A surface made mostly of loops poses an awkward chemical problem: a binder has to cover scattered nonpolar side chains while accommodating the polar backbone between them. The target here was such a case, a blue (type 1) copper domain-containing protein from a Gemmatimonadaceae bacterium, paired with a helical minibinder of 66 residues.

Target sequence: MRDVRGAVFTVLLAMSAACNSRAAAPPEQRATRPRPSGPAAQPARGVIHTVFMLLDGEGFRFEPGYLTVNAGDGVRFQMVSGVPHNVAFDEHFIPAGAQPQLAANLAVLGARELAAPVVTTIDSAYVVSTTGLPRGDYLFYCAPHRSLNMHGVLTVR

Starting binder: MDPYEELWEKKSPKFREKYKIPYEELKKFLKEEMKKMGGDEKASKELYEKSMKAFFDYTIKKGPNL

Predicted starting complex, target first:
């Protein structure tokens, strides 16, 4: 196991004679406190559209760079080439009121705010759900390649 | 010395002017992503090298002839 016991205590688990169970846990387990912040994530229910994230002769880009989906569809962003990639949304270029539900739908992917995690493995992918999103245009971009104009528009109808 | 920083320093002023912002943004992004890797030096090195290779392969091919 960890050298931590050499460094810390573990031994001292020795313990606190009075206590037994502090090891019980990181409390991720209990449905402890409600997090009153935003809506629940809503999974994709409809068609799954694929957008490739790549580098080719046209540059770092999403293919397609423009797509229209029905609310409830999903968009699979799939790593093809030109590491690294992610998909991120700029809160100033999405429909009014969209941010809480978009953030919730992205959070299940491990996103922070409106930026999904980096994808580094060829063919690895994640699906962004449009369920519950207002109609309109959602500008998205690749954070590491934003200054090389790696961006696109998702229209939710 | 980092070989990609060395490569960057050897580029002409015209090349560097054109790609300075993209280069700085990529470095900032990679620094933050490598912190999330929790000190996994192999994963960090692989991410850095692949990302920089892709950046220079593209910018050298498409950039000003220098």
């Amino acid at each position: 196991m960890r050298d931590v016991r050499g460094a810390v205590f573990t031994v001292l688990l020795a313990m606190s004679a009075a206590c037994n169970s502090r090891a019980a846990a990181p409390p991720e387990q209990r449905a402890t406190r409600p997090r009153p912040s935003g809506p629940a994530a809503q999974p994709a229910r409809g068609v799954i559209h694929t957008v490739f994230m790549l580098l080719d002769g046209e540059g770092f880009r999403f293919e397609p760079g423009y797509l229209t989906v029905n609310a409830g569809d999903g968009v699979r962003f799939q790593m093809v080439s030109g590491v690294p990639h992610n998909v991120a949304f700029d809160e100033h270029f999405i429909p009014a009121g969209a941010q809480p539900q978009l953030a919730a739908n992205l959070a299940v992917l491990g996103a922070r705010e409106l930026a999904a995690p980096v994808v580094t493995t060829i063919d690895s992918a994640y699906v962004v759900s449009t369920t519950g999103l207002p109609r309109g245009d959602y500008l998205f971009y690749c954070a590491p390649h934003r200054s090389l104009n790696m961006h696109g528009v998702l229209t939710v109808r | 010395m980092d070989p990609y920083e060395e490569l960057w320093e050897k580029k002409s002023p015209k090349f560097r002017e054109k790609y300075k912002i993209p280069y700085e943004e990529l470095k900032k992004f990679l620094k933050e992503e490598m912190k999330k890797m929790g000190g996994d030096e192999k994963a960090s090195k692989e991410l850095y090298e692949k990302s920089m290779k892709a950046f220079f392969d593209y910018t050298i091919k498409k950039g000003p002839n220098l």

All structures and outcomes were computed, and none was measured in an assay.

At the start, the binder's second helix lay against target Pro84, Val118, Ala143, Pro144, Ser147 and Leu148. Its third helix met target Leu55, Gly59, Phe60, Gly82 and Val83, and also reached Pro84 and Leu148. This design was the initial running best.

In the first trial, the interaction made by the P22W variant was predicted to lose much of its strength. Binder Pro22, in the second helix, had rested on target Ser147 and Leu148. The tryptophan kept Leu148 and reached Phe60 and His145, but left Ser147, while binder Phe55 lost target Leu148. The bulky indole may have disturbed the neighbouring packing.

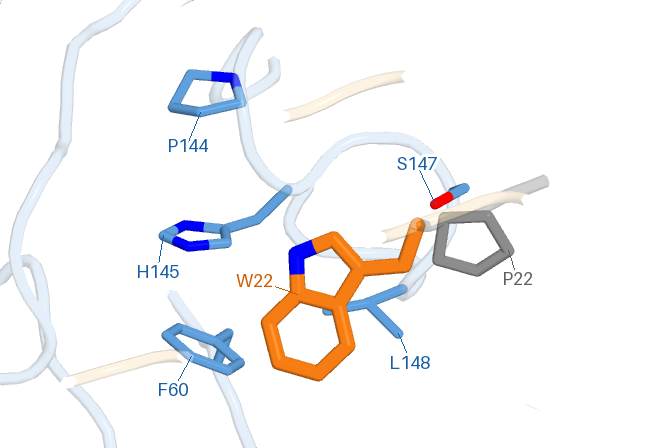
P22W near target Phe60, His145, Ser147 and Leu148, with the old side chain gray, the new one orange and target residues blue. Each close-up shows one of several predicted models, with close polar atoms joined by dashes; a bond that most other predictions lack is treated as absent in the text.

Following S51I, the binder was predicted to bind far more weakly. Binder Ser51, in the third helix, had sat against target Pro84. The variant could not be placed reliably, so its contacts were unknown, but a branched side chain may have needed more room than the site offered.

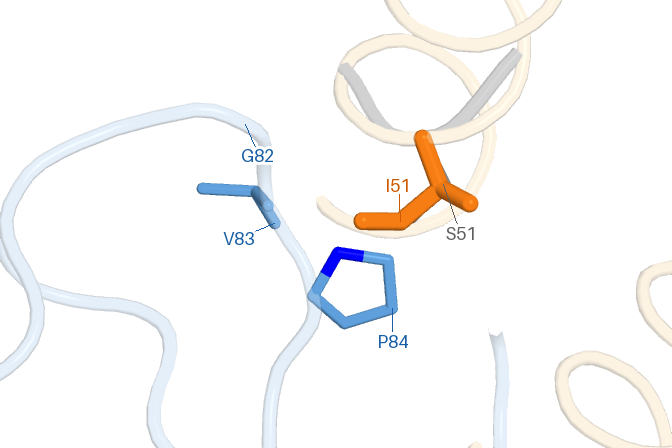
S51I laid onto the earlier pose, beside target Gly82, Val83 and Pro84.

With P22A, the target was expected to be held far more weakly. No dependable arrangement emerged to show what replaced the proline's contacts with target Ser147 and Leu148. Since both larger and smaller residues fared badly, the ring's particular shape, or its constraint on the backbone, probably mattered.

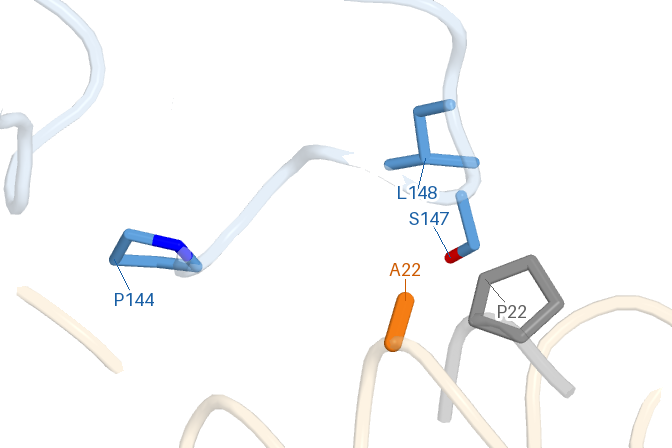
P22A beside target Pro144, Ser147 and Leu148.

Carrying S51M, the binder was greatly impaired in predicted binding, and its position on the target was again uncertain. Methionine is flexible and unbranched, yet it did not rescue what isoleucine had lost. I read that as a size limit opposite target Pro84.

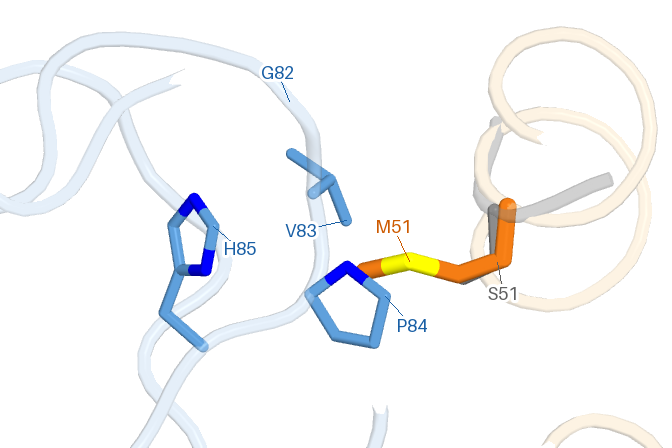
S51M laid onto the earlier pose, near target Gly82, Val83, Pro84 and His85.

The A54V variant's computed interaction lost a great deal of strength against the running best. Binder Ala54, in the third helix, had fitted against target Phe60 and Gly82. Valine gave no trustworthy binding geometry. Its branch next to the backbone may have been awkward both for the helix and for so close an approach.

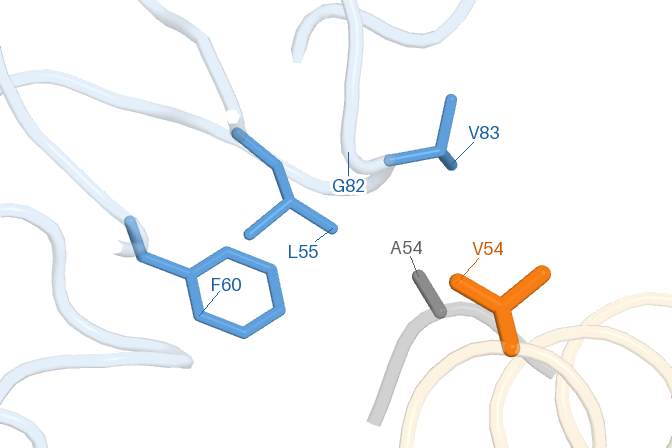
A54V laid onto the earlier pose, among target Leu55, Phe60, Gly82 and Val83.

After E33D, the binder was modelled as binding much more weakly, with no well-defined placement. Binder Glu33, in the second helix, had leaned on target Val118. Aspartate keeps the charge but is one methylene shorter and less favorable in a helix, so charge alone seemed insufficient.

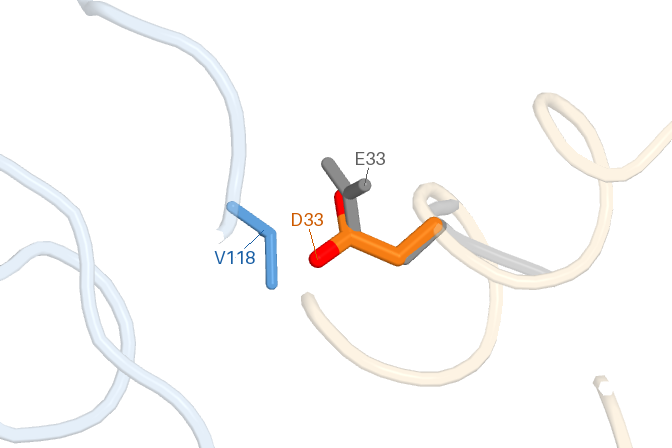
E33D laid onto the earlier pose, opposite target Val118.

Were Y58V adopted, the target would be held more weakly, according to the prediction. In the third helix, the ring of binder Tyr58 had spanned target Leu55, Gly59, Phe60 and Leu148. Valine retained only Leu55 and Phe60, and presumably covered too little of this broad patch.

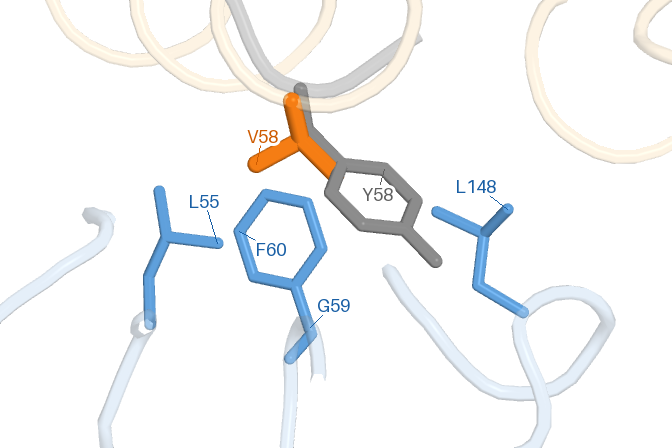
Y58V with target Leu55, Gly59, Phe60 and Leu148.

Carrying F55L, the binder was improved in predicted binding and became the running best. Binder Phe55, in the third helix, had lain on target Leu148, whereas the leucine only grazed Leu148 and Phe60. Elsewhere, binder Glu25 gained a hydrogen bond to the backbone of target Ser147, binder Leu26 met target Pro84, and binder Leu47 met target Thr120, although binder Pro22 lost Ser147. The smaller side chain may have let the helices settle more favorably.

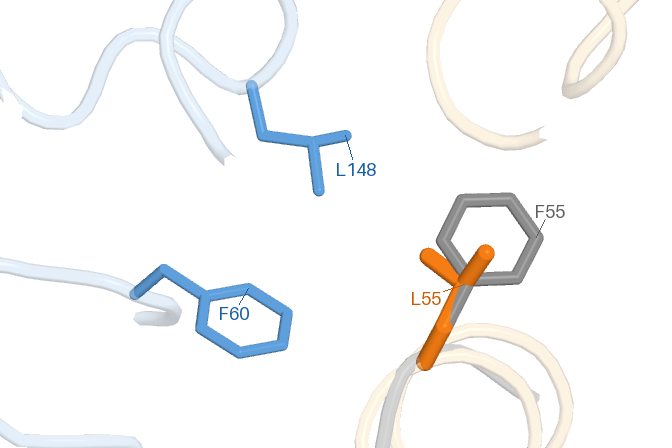
F55L beside target Phe60 and Leu148.

The interaction made by the I21K variant gained predicted strength over the running best, and this change was kept too. Binder Ile21, in the second helix, had only brushed target Ser147. The lysine lay against that serine, as binder Glu25 now did, while binder Leu47 left target Thr120. A flexible chain with a polar tip plausibly suited this polar edge better.

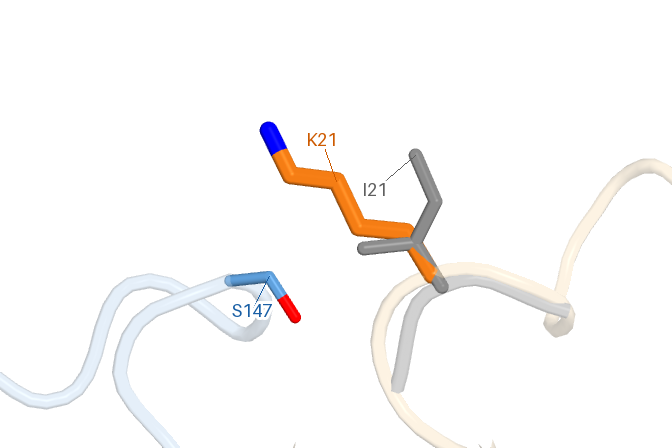
I21K next to target Ser147.

Following A54D, the binder was predicted to bind about as strongly as before, and the change was not retained. The aspartate exchanged alanine's contacts with target Phe60 and Gly82 for packing on Leu55 and a hydrogen bond to the backbone of Val83. That bond, which valine's side chain cannot make, may have offset the lost packing.

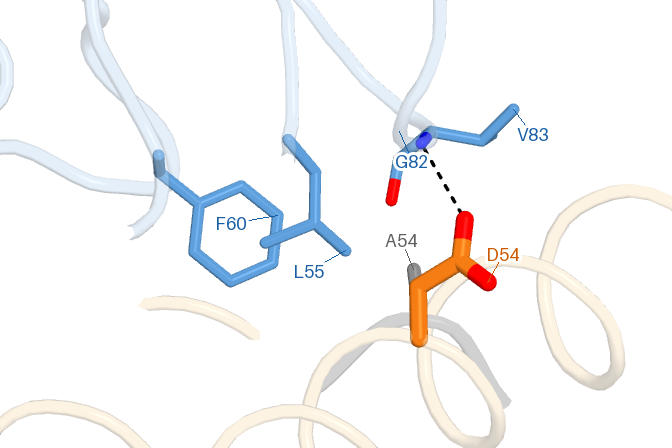
A54D among target Leu55, Phe60, Gly82 and Val83.

With W8F, the target was expected to be held about equally tightly, so the running best stood. Neither ring at this position in the binder's first helix touched the target consistently. Binder Leu55 gained packing on target Phe60, while binder Lys50, Ala54 and Tyr58 lost target Val83, Phe60 and Leu148, respectively, at no evident net cost.

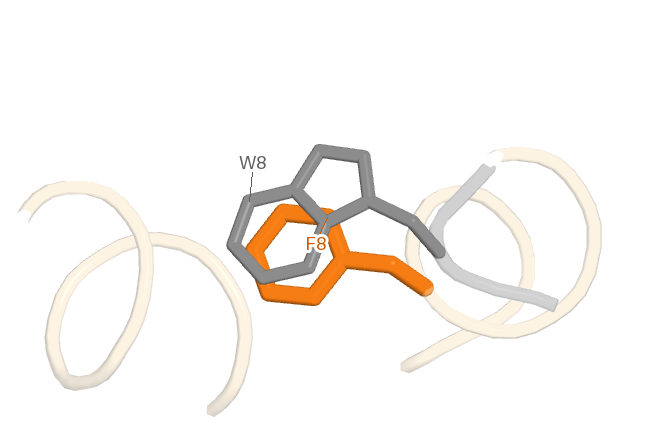
W8F, with no target residue close enough to be drawn.

Carrying F29L, the binder was severely impaired in computed binding. Binder Phe29, in the second helix, had bridged target Pro84, Val118, Ala143 and Pro144, and leucine no longer reached Pro84. Binder Leu47 regained target Thr120, but binder Glu25 lost its packing on target Pro144 and Arg146 and its hydrogen bond to the Arg146 backbone. The aromatic ring apparently both filled the space between loops and helped position the glutamate.

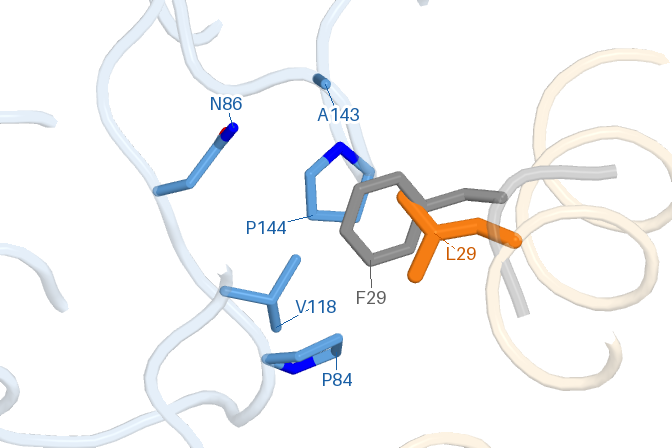
F29L among target Pro84, Asn86, Val118, Ala143 and Pro144.

The K50A variant roughly kept the predicted strength of the running best and was not carried forward. Binder Lys50, in the third helix, had rested on target Val83, which alanine scarcely reached. That contact seemed to contribute little.

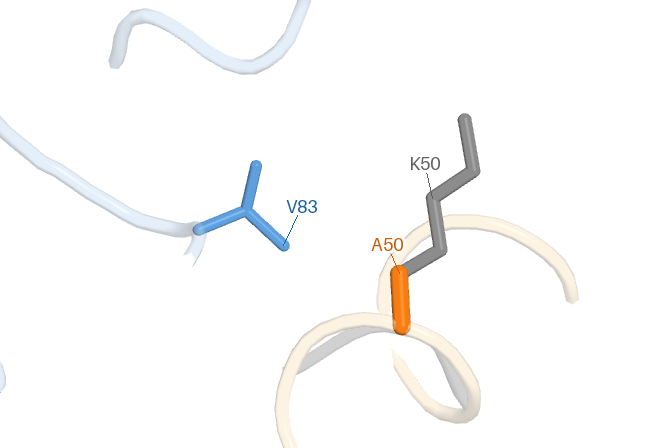
K50A beside target Val83.

Following E33K, the binder was predicted to bind far more weakly. It adopted a different pose, in which the lysine had no persistent target contact to replace the glutamate's packing on Val118. Together with the aspartate result, this suggested that both length and charge mattered, though the contacts did not reveal why charge should.

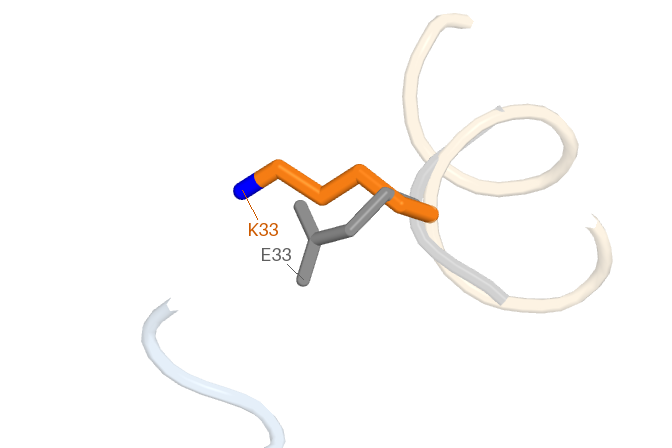
E33K with the old binder laid onto the new pose and no target residue close enough to be drawn.

With E25V, the modelled hold on the target was much weaker. Binder Glu25, in the second helix, had lain along target Pro144, Arg146 and Ser147, hydrogen-bonding to the backbone of the latter two and to the serine side chain. Valine kept only Pro144. A like-charge approach between binder Lys36 and target Arg112 also disappeared, but any relief was probably outweighed by the lost hydrogen bonds.

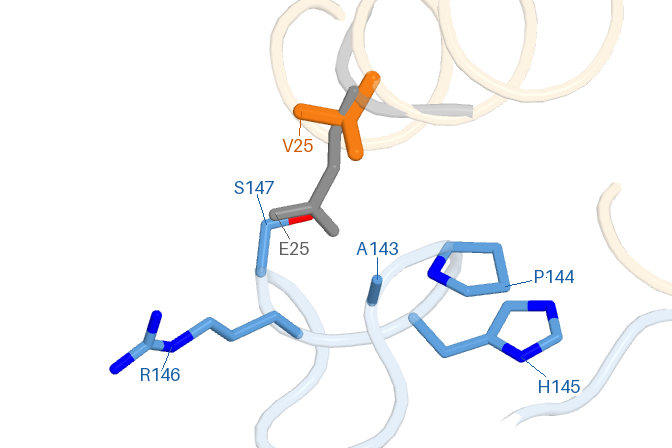
E25V against the target loop from Ala143 to Ser147.

Carrying P64K, the binder was improved in predicted binding and became the running best. Neither proline nor lysine, in the loop at the binder's C-terminal end, made lasting contact with the target. Binder Lys50 lost target Val83 and binder Tyr58 lost target Leu148, so the contacts did not explain the gain.

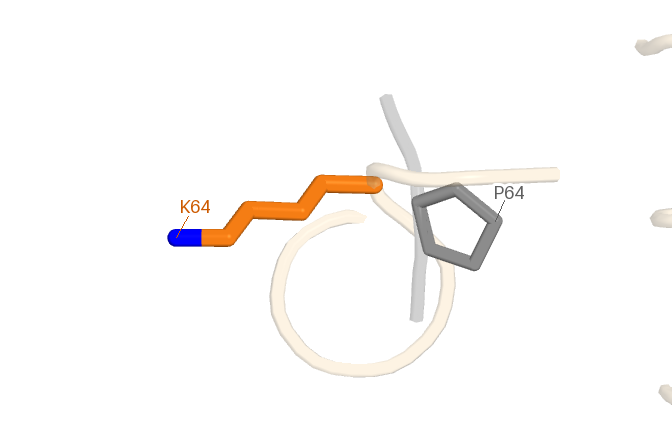
P64K, with no target residue close enough to be drawn.

The best design overall was therefore I21K/F55L/P64K. It was predicted to bind far better than the starting design, with a confidently modelled interface.

Final binder: MDPYEELWEKKSPKFREKYKKPYEELKKFLKEEMKKMGGDEKASKELYEKSMKALFDYTIKKGKNL

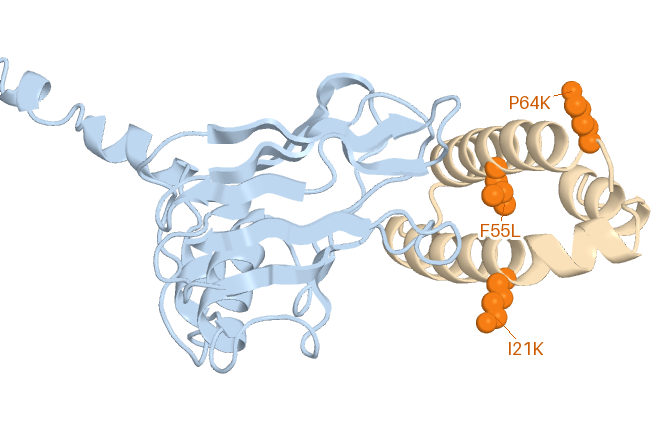
The final complex, with the target pale blue, the binder pale orange and the side chains that differ from the start as orange spheres.

For this target, the predictions favor an interface carried by a few well-matched binder residues. These are an aromatic ring at position 29 over target Pro84, Val118, Ala143 and Pro144, another at 58 across target Leu55, Gly59 and Phe60, and a glutamate at 25 to hydrogen-bond with target Arg146 and Ser147. Around them, the binder is expected to do best with proline at 22 against target Leu148, glutamate at 33 against target Val118, and a residue as small as serine at 51 against target Pro84. Position 54 accepts alanine or a backbone-bonding aspartate.

The predictions also prefer leucine to phenylalanine at binder position 55, lysine to isoleucine at 21 and, for unclear reasons, lysine to proline at 64, while 8 and 50 tolerated the changes tried. They argue against trimming the rings at 29 and 58, making 25 nonpolar, replacing the proline at 22, shortening 33 or reversing its charge, and crowding the third helix with bulk at 51 or valine at 54.